Engineer: The target is a CHCH domain-containing protein from Heterotrichida, possibly just one domain of it: MSWNFFDSWKSKRSSEKPIKCNEKEMADQESKCKKIYSVWQECVDNCGFNDPVCREKHLDKYYKCVTIQNRMKTYLLDQDLHK

The starting nanobody, numbered sequentially, is: QVQLVESGGGLVQAGGSLRLSCAASGFTDPIFFMAWYRQAPGKEREWVAAIESPENRPRYADSVKGRFTISRDNAKNTVYLQMNSLKPEDTAVYYCNVLTFDSSGYRYDYWGQGTQVTVSA

A model of the two together, with the target as the first chain:
């Protein structure tokens, strides 16, 4: 079940340019972001929720990964709508 | 304009329960997590619980595990803290905290004004 409040960032169209990609490249990006997220979770589990290294090193990396993922999603959606 | 509105605080006897709410509005950037912190008089603000947007994973400080539950209501854009088996040491002002990232990649922490929880012996 999708949440409007907590899922808004997953469905929000990026103001940045779409990134050209195919379905395989999209799946690879999703896998990459899941791995980065797991590393952040491990950092927090070991060092604490407020640990600045966990936030600056791992959480920021995850956010950048998801931003790229969302730009790829935007490209694929726009391709479907204009065909 | 971003707003975080806490509610549900009050006076309760030890062993009792309270449910705190944090209603979020006006956010234009993605919310990564929402957290509860608390601050007792003369003490530093401490983290209590958090819930993450990507995987809906709750996390708790050791001092509250098994007694507090964080949850959310998508229809109301609201996060809750159910506090059971309250102890006098839980007395504090409870603050809602939201972490966002803007489109340029900067992290922002937002804080509510707080709601007082007082647990009498």
């Amino acid at each position: 079940m999708s949440w409007n409040f907590f899922d808004s960032w997953k469905s929000k169209r990026s103001s940045e340019k779409p990134i050209k990609c195919n379905e395989k490249e999209m799946a690879d990006q999703e896998s990459k972001c899941k791995k980065i997220y797991s590393v952040w979770q491990e950092c927090v589990d070991n060092c604490g929720f407020n640990d600045p290294v966990c936030r600056e090193k791992h959480l920021d990396k995850y956010y950048k990964c998801v931003t790229i993922q969302n730009r790829m999603k935007t490209y694929l959606l726009d391709q479907d709508l204009h065909k | 304009q971003v707003q975080l509105v806490e509610s549900g605080g009050g006076l309760v006897q030890a062993g009792g329960s309270l449910r705190l709410s944090c209603a979020a509005s006006g956010f234009t950037d993605p919310i990564f997590f929402m957290a509860w912190y608390r601050q007792a008089p003369g003490k530093e603000r401490e983290w209590v619980a958090a819930i993450e947007s990507p995987e809906n994973r709750p996390r708790y400080a050791d001092s509250v595990k098994g007694r507090f539950t964080i949850s959310r209501d998508n229809a109301k854009n609201t996060v809750y803290l159910q506090m059971n088996s309250l102890k006098p040491e839980d007395t504090a002002v409870y603050y809602c905290n939201v972490l966002t990232f803007d489109s340029s990649g900067y992290r922002y922490d937002y804080w509510g004004q707080g709601t007082q929880v007082t647990v009498s012996a």

How does it sit?

Analyst: Every structure and change in binding here is a prediction, not a measurement. The binder's CDR1 and framework meet the target's Phe5 and Phe6 loop. CDR2 faces target helix residues Tyr37 and Asp45, while CDR3 reaches target Asp60 and Tyr63. Binder Phe33, Trp47 and Ala50 surround target Phe49.

Engineer: What does F32G do in CDR1?

Analyst: It is predicted to be strongly beneficial, and this mutant becomes the parent sequence. Phe32 lies against target Tyr37, Trp40, Leu59 and Tyr62, whereas glycine only grazes target Tyr63. Removing the ring may let the binder settle differently: it shifts, losing a salt bridge to target Lys12, while its Glu52 gains a hydrogen bond to target Trp40 and its Leu99 meets target Tyr63.

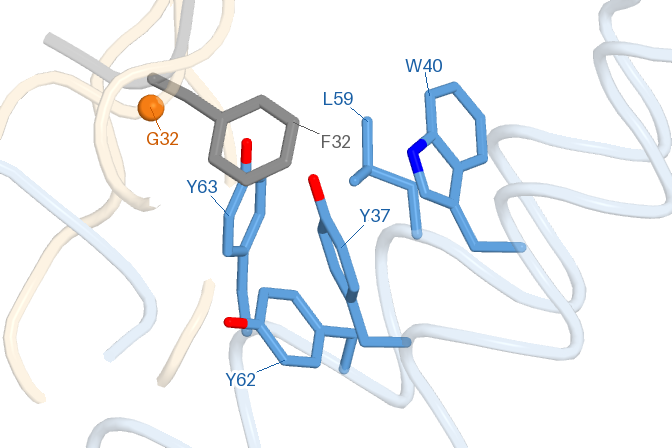
F32G, with the old side chain gray, the new orange, and target Tyr37, Trp40, Leu59, Tyr62 and Tyr63 blue. The close-ups each come from a single predicted structure, whose polar contacts are dashed; some don't hold up in repeat predictions, and the text doesn't count them.

Engineer: And A50S/P54N/G105Q?

Analyst: This is predicted to be strongly deleterious, with no reliable pose. In CDR2, Ala50 and Pro54 contact target Phe49 and Tyr37, respectively. Polar replacements may suit those rings poorly, though the CDR3 substitution could also contribute.

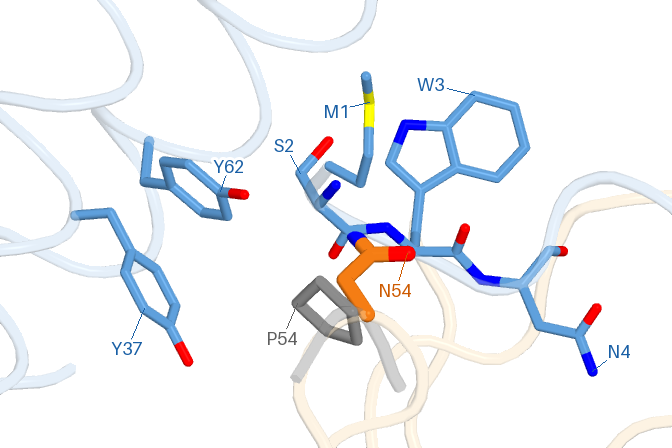
P54N overlaid on the parent pose, near target Trp3, Tyr37 and Tyr62.

Engineer: What about A50K/G105P?

Analyst: The prediction is strongly deleterious, and placement is uncertain. Lysine may crowd target Phe49 with a long, charged side chain, while proline could restrict CDR3 where Gly105 skims the target helix around Lys64.

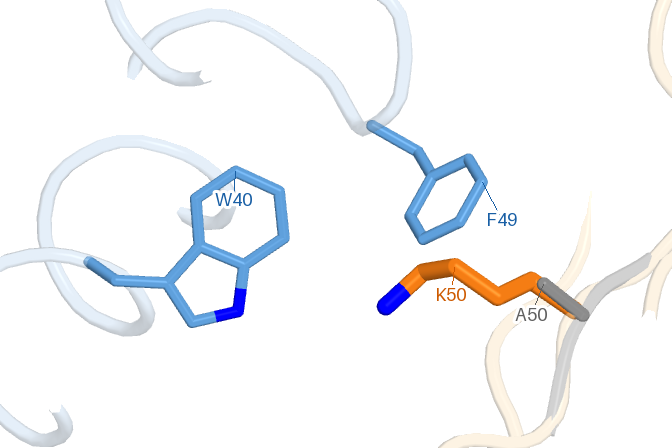
A50K overlaid on the parent pose, beside target Trp40 and Phe49.

Engineer: How does P30K/G105N fare?

Analyst: It is predicted to be highly deleterious, lacking a dependable pose. Binder Pro30 has no stable contact and Gly105 only glancing ones, so contacts don't explain this.

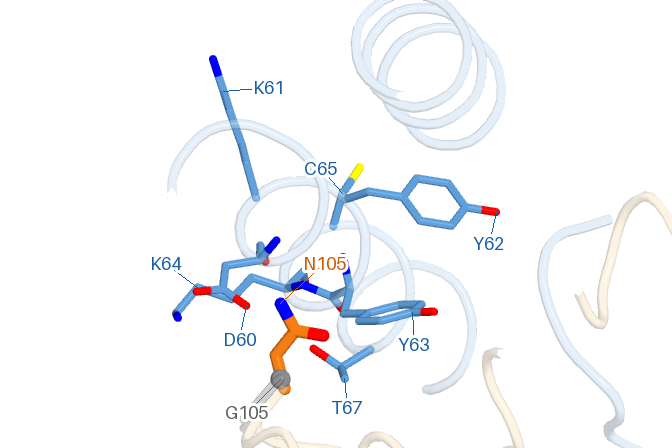
G105N overlaid on the parent pose, near target Asp60, Tyr63, Lys64 and Thr67.

Engineer: What about P30I/D109E?

Analyst: This pair is predicted to be beneficial and joins the parent sequence. Neither old residue holds a steady contact in the F32G mutant. Now Ile30 rests against target Tyr63, and the longer Glu109 in CDR3 forms a salt bridge with target Arg55. The pose also shifts, adding packing on target Phe5 and Phe6 while shedding some CDR3 contacts. Neither substitution can be credited alone.

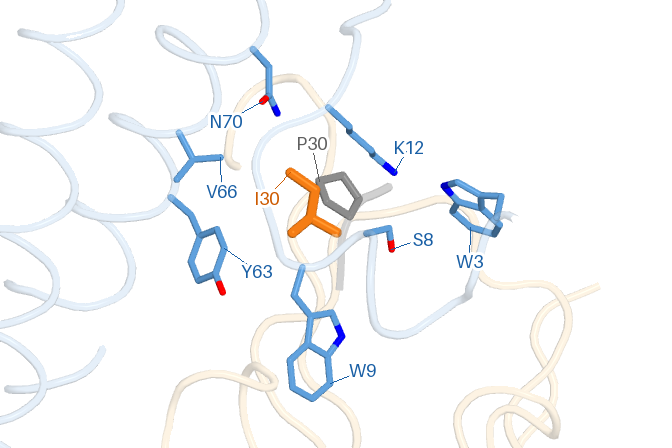
P30I with target Trp9, Lys12, Tyr63 and Val66.

Engineer: And I30V/G32F/F101D?

Analyst: A strongly deleterious change is predicted, without a trustworthy pose. It shortens Ile30, restores the bulky Phe32, and removes the CDR3 ring lying on target Leu59, Asp60 and Tyr63. Aspartate there might also repel target Asp60.

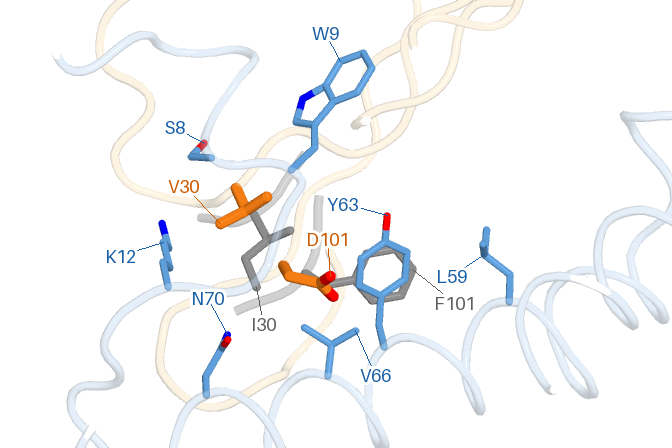
I30V/F101D overlaid on the parent pose, with target Trp9, Leu59 and Tyr63.

Engineer: What does I30P/F33Y do?

Analyst: It is predicted to be severely deleterious, leaving the pose unresolved. Proline replaces the isoleucine touching target Tyr63, and tyrosine adds a hydroxyl to a ring nestled against target Phe49, Arg55 and Leu59. Their effects cannot be separated here.

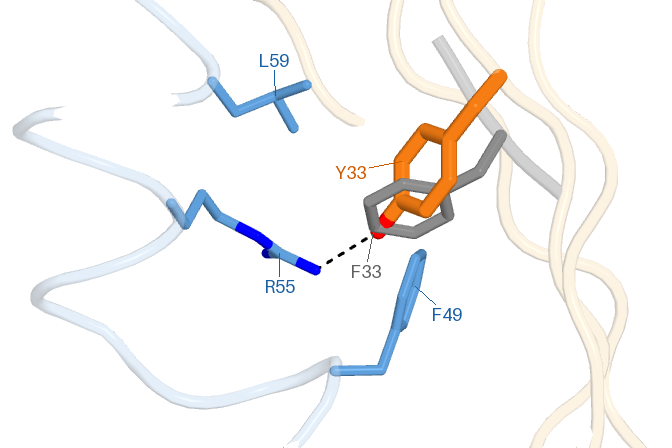
F33Y with target Phe49, Arg55 and Leu59.

Engineer: How about A50V/P54L?

Analyst: That mutant is predicted to be strongly deleterious. Val50 still touches target Phe49, and Leu54 reaches target Tyr63, whereas proline only brushes target Trp9. However, binder Ile30 loses target Tyr63 and binder Phe33 loses target Arg55, suggesting that the added bulk disturbs CDR1 packing.

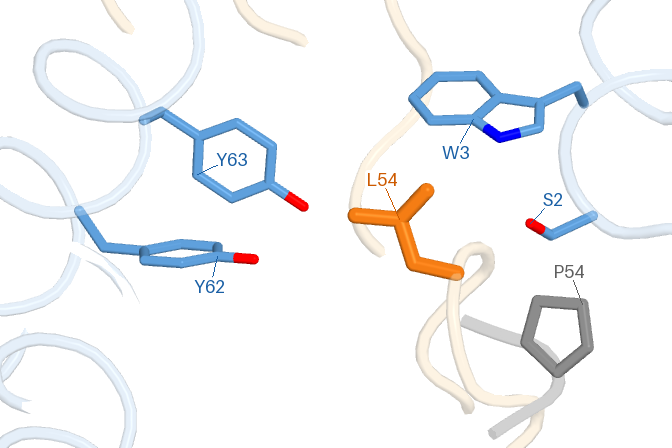
P54L near target Tyr62 and Tyr63, with the old binder overlaid on the new pose.

Engineer: And A50F/P54K?

Analyst: The predicted effect is deleterious. Phe50 contacts target Trp40 as well as Phe49, but Lys54 finds no steady partner, and binder Glu52 loses its hydrogen bond to target Trp40. Extra aromatic packing apparently fails to compensate.

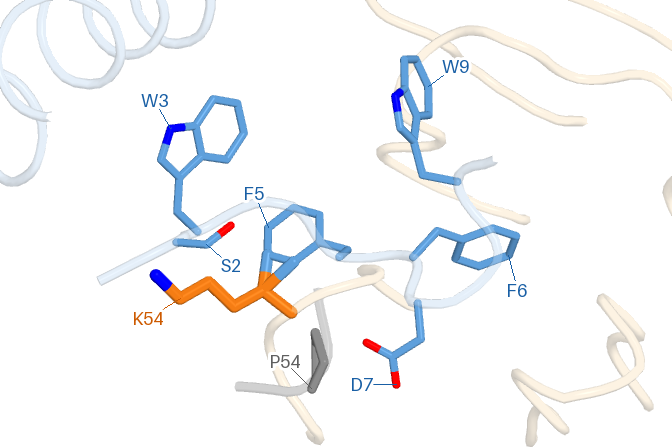
P54K with target Trp3, Phe5, Phe6 and Trp9.

Engineer: What happens with F27W/E52F/G105W?

Analyst: It is predicted to be highly deleterious. Binder position 27 loses target Phe5, and position 52 trades hydrogen bonds to target Tyr37 and Trp40 for packing on target Tyr62, Tyr63 and Val66. Trp105 meets target Lys64 and Thr67. The binder shifts, and its lost CDR1 contacts and hydrogen bonds may outweigh these gains.

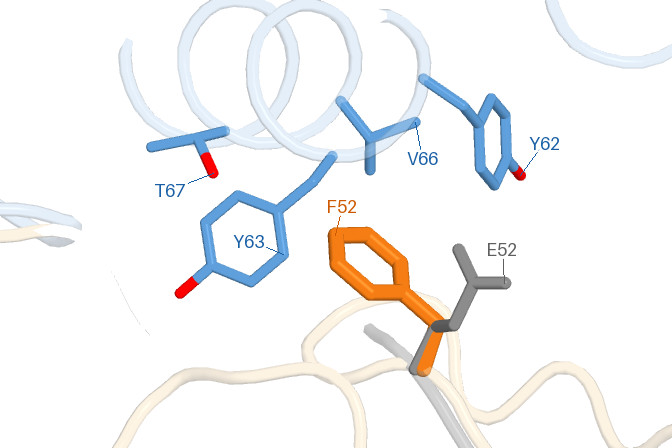
E52F near target Tyr62, Tyr63 and Val66, with the old binder overlaid on the new pose.

Engineer: What about S53I/F101S?

Analyst: This is predicted to be strongly deleterious, with no convincing placement. Isoleucine adds bulk where Ser53 meets target Trp9, and serine probably cannot replace Phe101's broad contact with target Leu59, Asp60 and Tyr63.

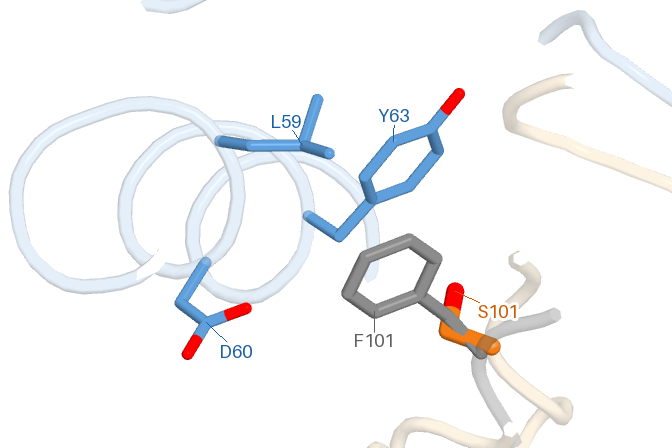
F101S overlaid on the parent pose, beside target Leu59, Asp60 and Tyr63.

Engineer: And P54V alone?

Analyst: It is predicted to be neutral, so the parent sequence stays. Valine sits against target Trp9 and Tyr37, making fuller contact than proline, but losing binder Glu52's hydrogen bond to target Trp40 may offset that.

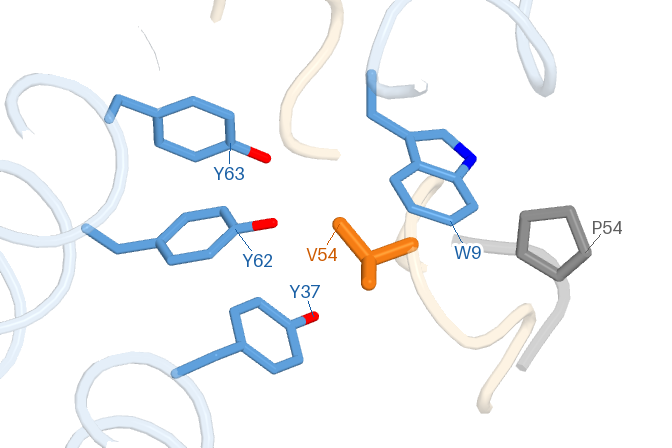
P54V near target Trp9 and Tyr37, with the old binder overlaid on the new pose.

Engineer: How does E52R/N56S/S103N fare?

Analyst: The prediction is severely deleterious, with no reliable pose. Arginine reverses the charge where Glu52 hydrogen-bonds to target Tyr37 and Trp40. Ser103's bonds to target Ser15 and Glu16 may suffer too, while binder Asn56 has no steady contact to lose.

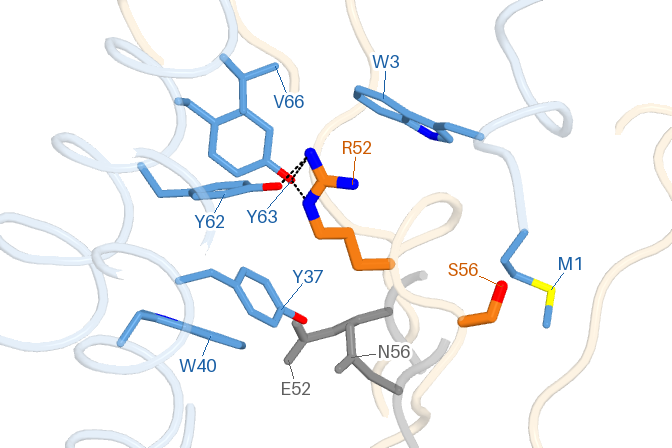
E52R/N56S with target Trp3, Tyr37, Trp40 and Tyr62.

Engineer: What about E52D/E55D?

Analyst: Shortening both acids is predicted to be neutral, and the pair is not carried forward. Asp52 keeps the hydrogen bond to target Tyr37 but merely touches target Trp40. Unlike the unengaged Glu55, Asp55 bonds to target Tyr37 and Gln41, perhaps balancing that loss.

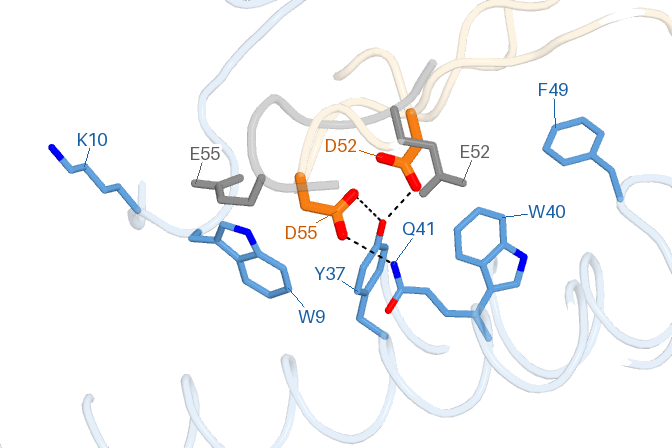
E52D/E55D with target Trp9, Tyr37, Trp40 and Gln41.

Engineer: And F101L/D102Y?

Analyst: It is predicted to be strongly deleterious, and the pose is uncertain. Leucine is hydrophobic but may not match Phe101's flat ring against target Leu59 and Tyr63. Tyrosine also adds bulk where Asp102 just grazes target Thr67, so either could be responsible.

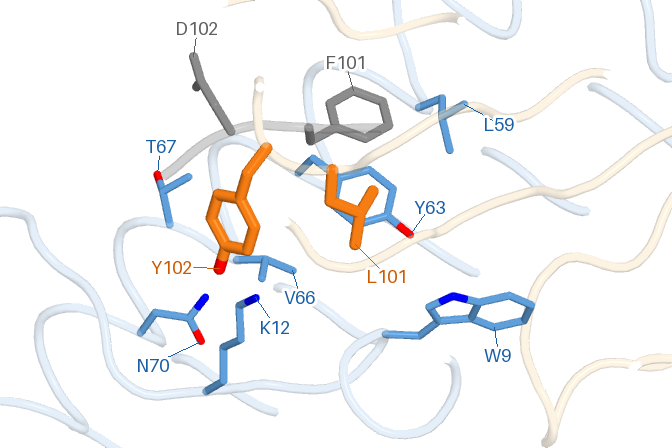
F101L/D102Y overlaid on the parent pose, with target Leu59, Tyr63 and Thr67.

Engineer: What does I30Y/R59E do?

Analyst: A highly deleterious effect is predicted, with no dependable placement. Binder Arg59 hydrogen-bonds to target Gln41 and pairs with target Asp45, which glutamate would probably repel. Tyrosine may also be too large for Ile30's place against target Tyr63.

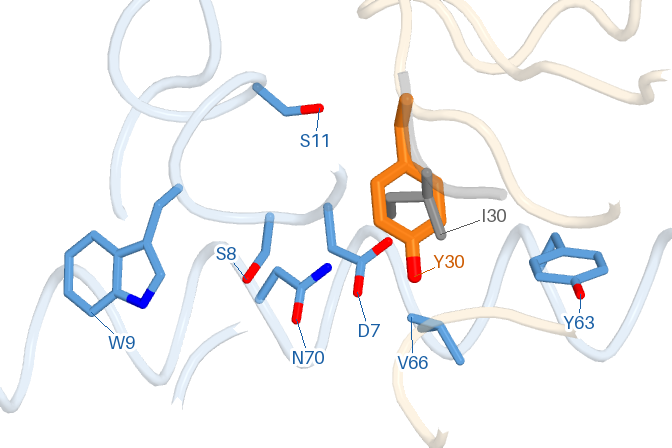
I30Y with target Ser8, Trp9, Tyr63 and Val66.

Engineer: How about F33Y/E52D/P54V?

Analyst: This mutant is predicted to be beneficial and becomes the parent sequence. Tyr33 keeps the packing on target Phe49 and Leu59 and adds a hydrogen bond to target Arg55. Asp52 retains the bond to target Tyr37 but not Trp40, and Val54 lies against target Tyr37 and Tyr62. P54V alone is neutral and F33Y also appears in a deleterious pair, so the gain may depend on the combination.

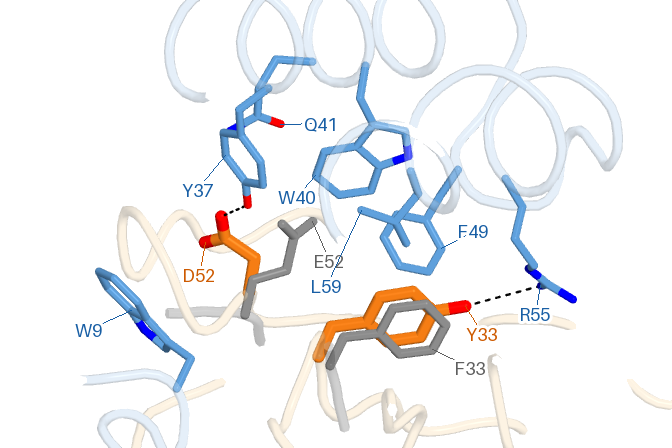
F33Y/E52D with target Tyr37, Trp40, Phe49, Arg55 and Leu59.

Engineer: Which design is best overall?

Analyst: The one carrying P30I/F32G/F33Y/E52D/P54V/D109E is predicted to bind far better than the start, with moderate confidence in its interface: QVQLVESGGGLVQAGGSLRLSCAASGFTDIIGYMAWYRQAPGKEREWVAAIDSVENRPRYADSVKGRFTISRDNAKNTVYLQMNSLKPEDTAVYYCNVLTFDSSGYRYEYWGQGTQVTVSA

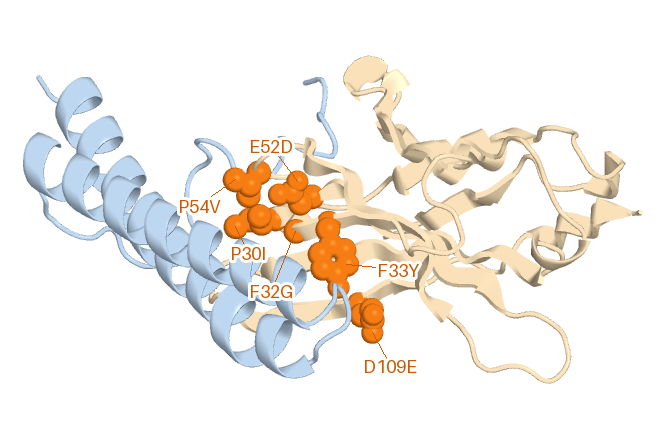
The final complex, with the target pale blue, the binder pale orange and side chains that differ from the start as orange spheres.

Engineer: What does this target want from a binder?

Analyst: The predictions most clearly favor glycine over phenylalanine at binder position 32. Other preferences are inferred from combined substitutions. For packing, they favor isoleucine at 30 against target Trp9 and Tyr63, an aromatic at 33 and a small alanine at 50 around target Phe49, and phenylalanine at 101 on target Leu59 and Tyr63. Binder Ile31, Met34 and Val79 cover target Phe5.

For polar contacts, they favor an acid at 52 for target Tyr37 and arginine at 59 for target Asp45. Position 54 accommodates proline or valine. Mutants that enlarge Ala50, replace Phe101 or Gly105, or reverse the charge at 52 or 59 are all predicted to bind worse, making those the substitutions to avoid.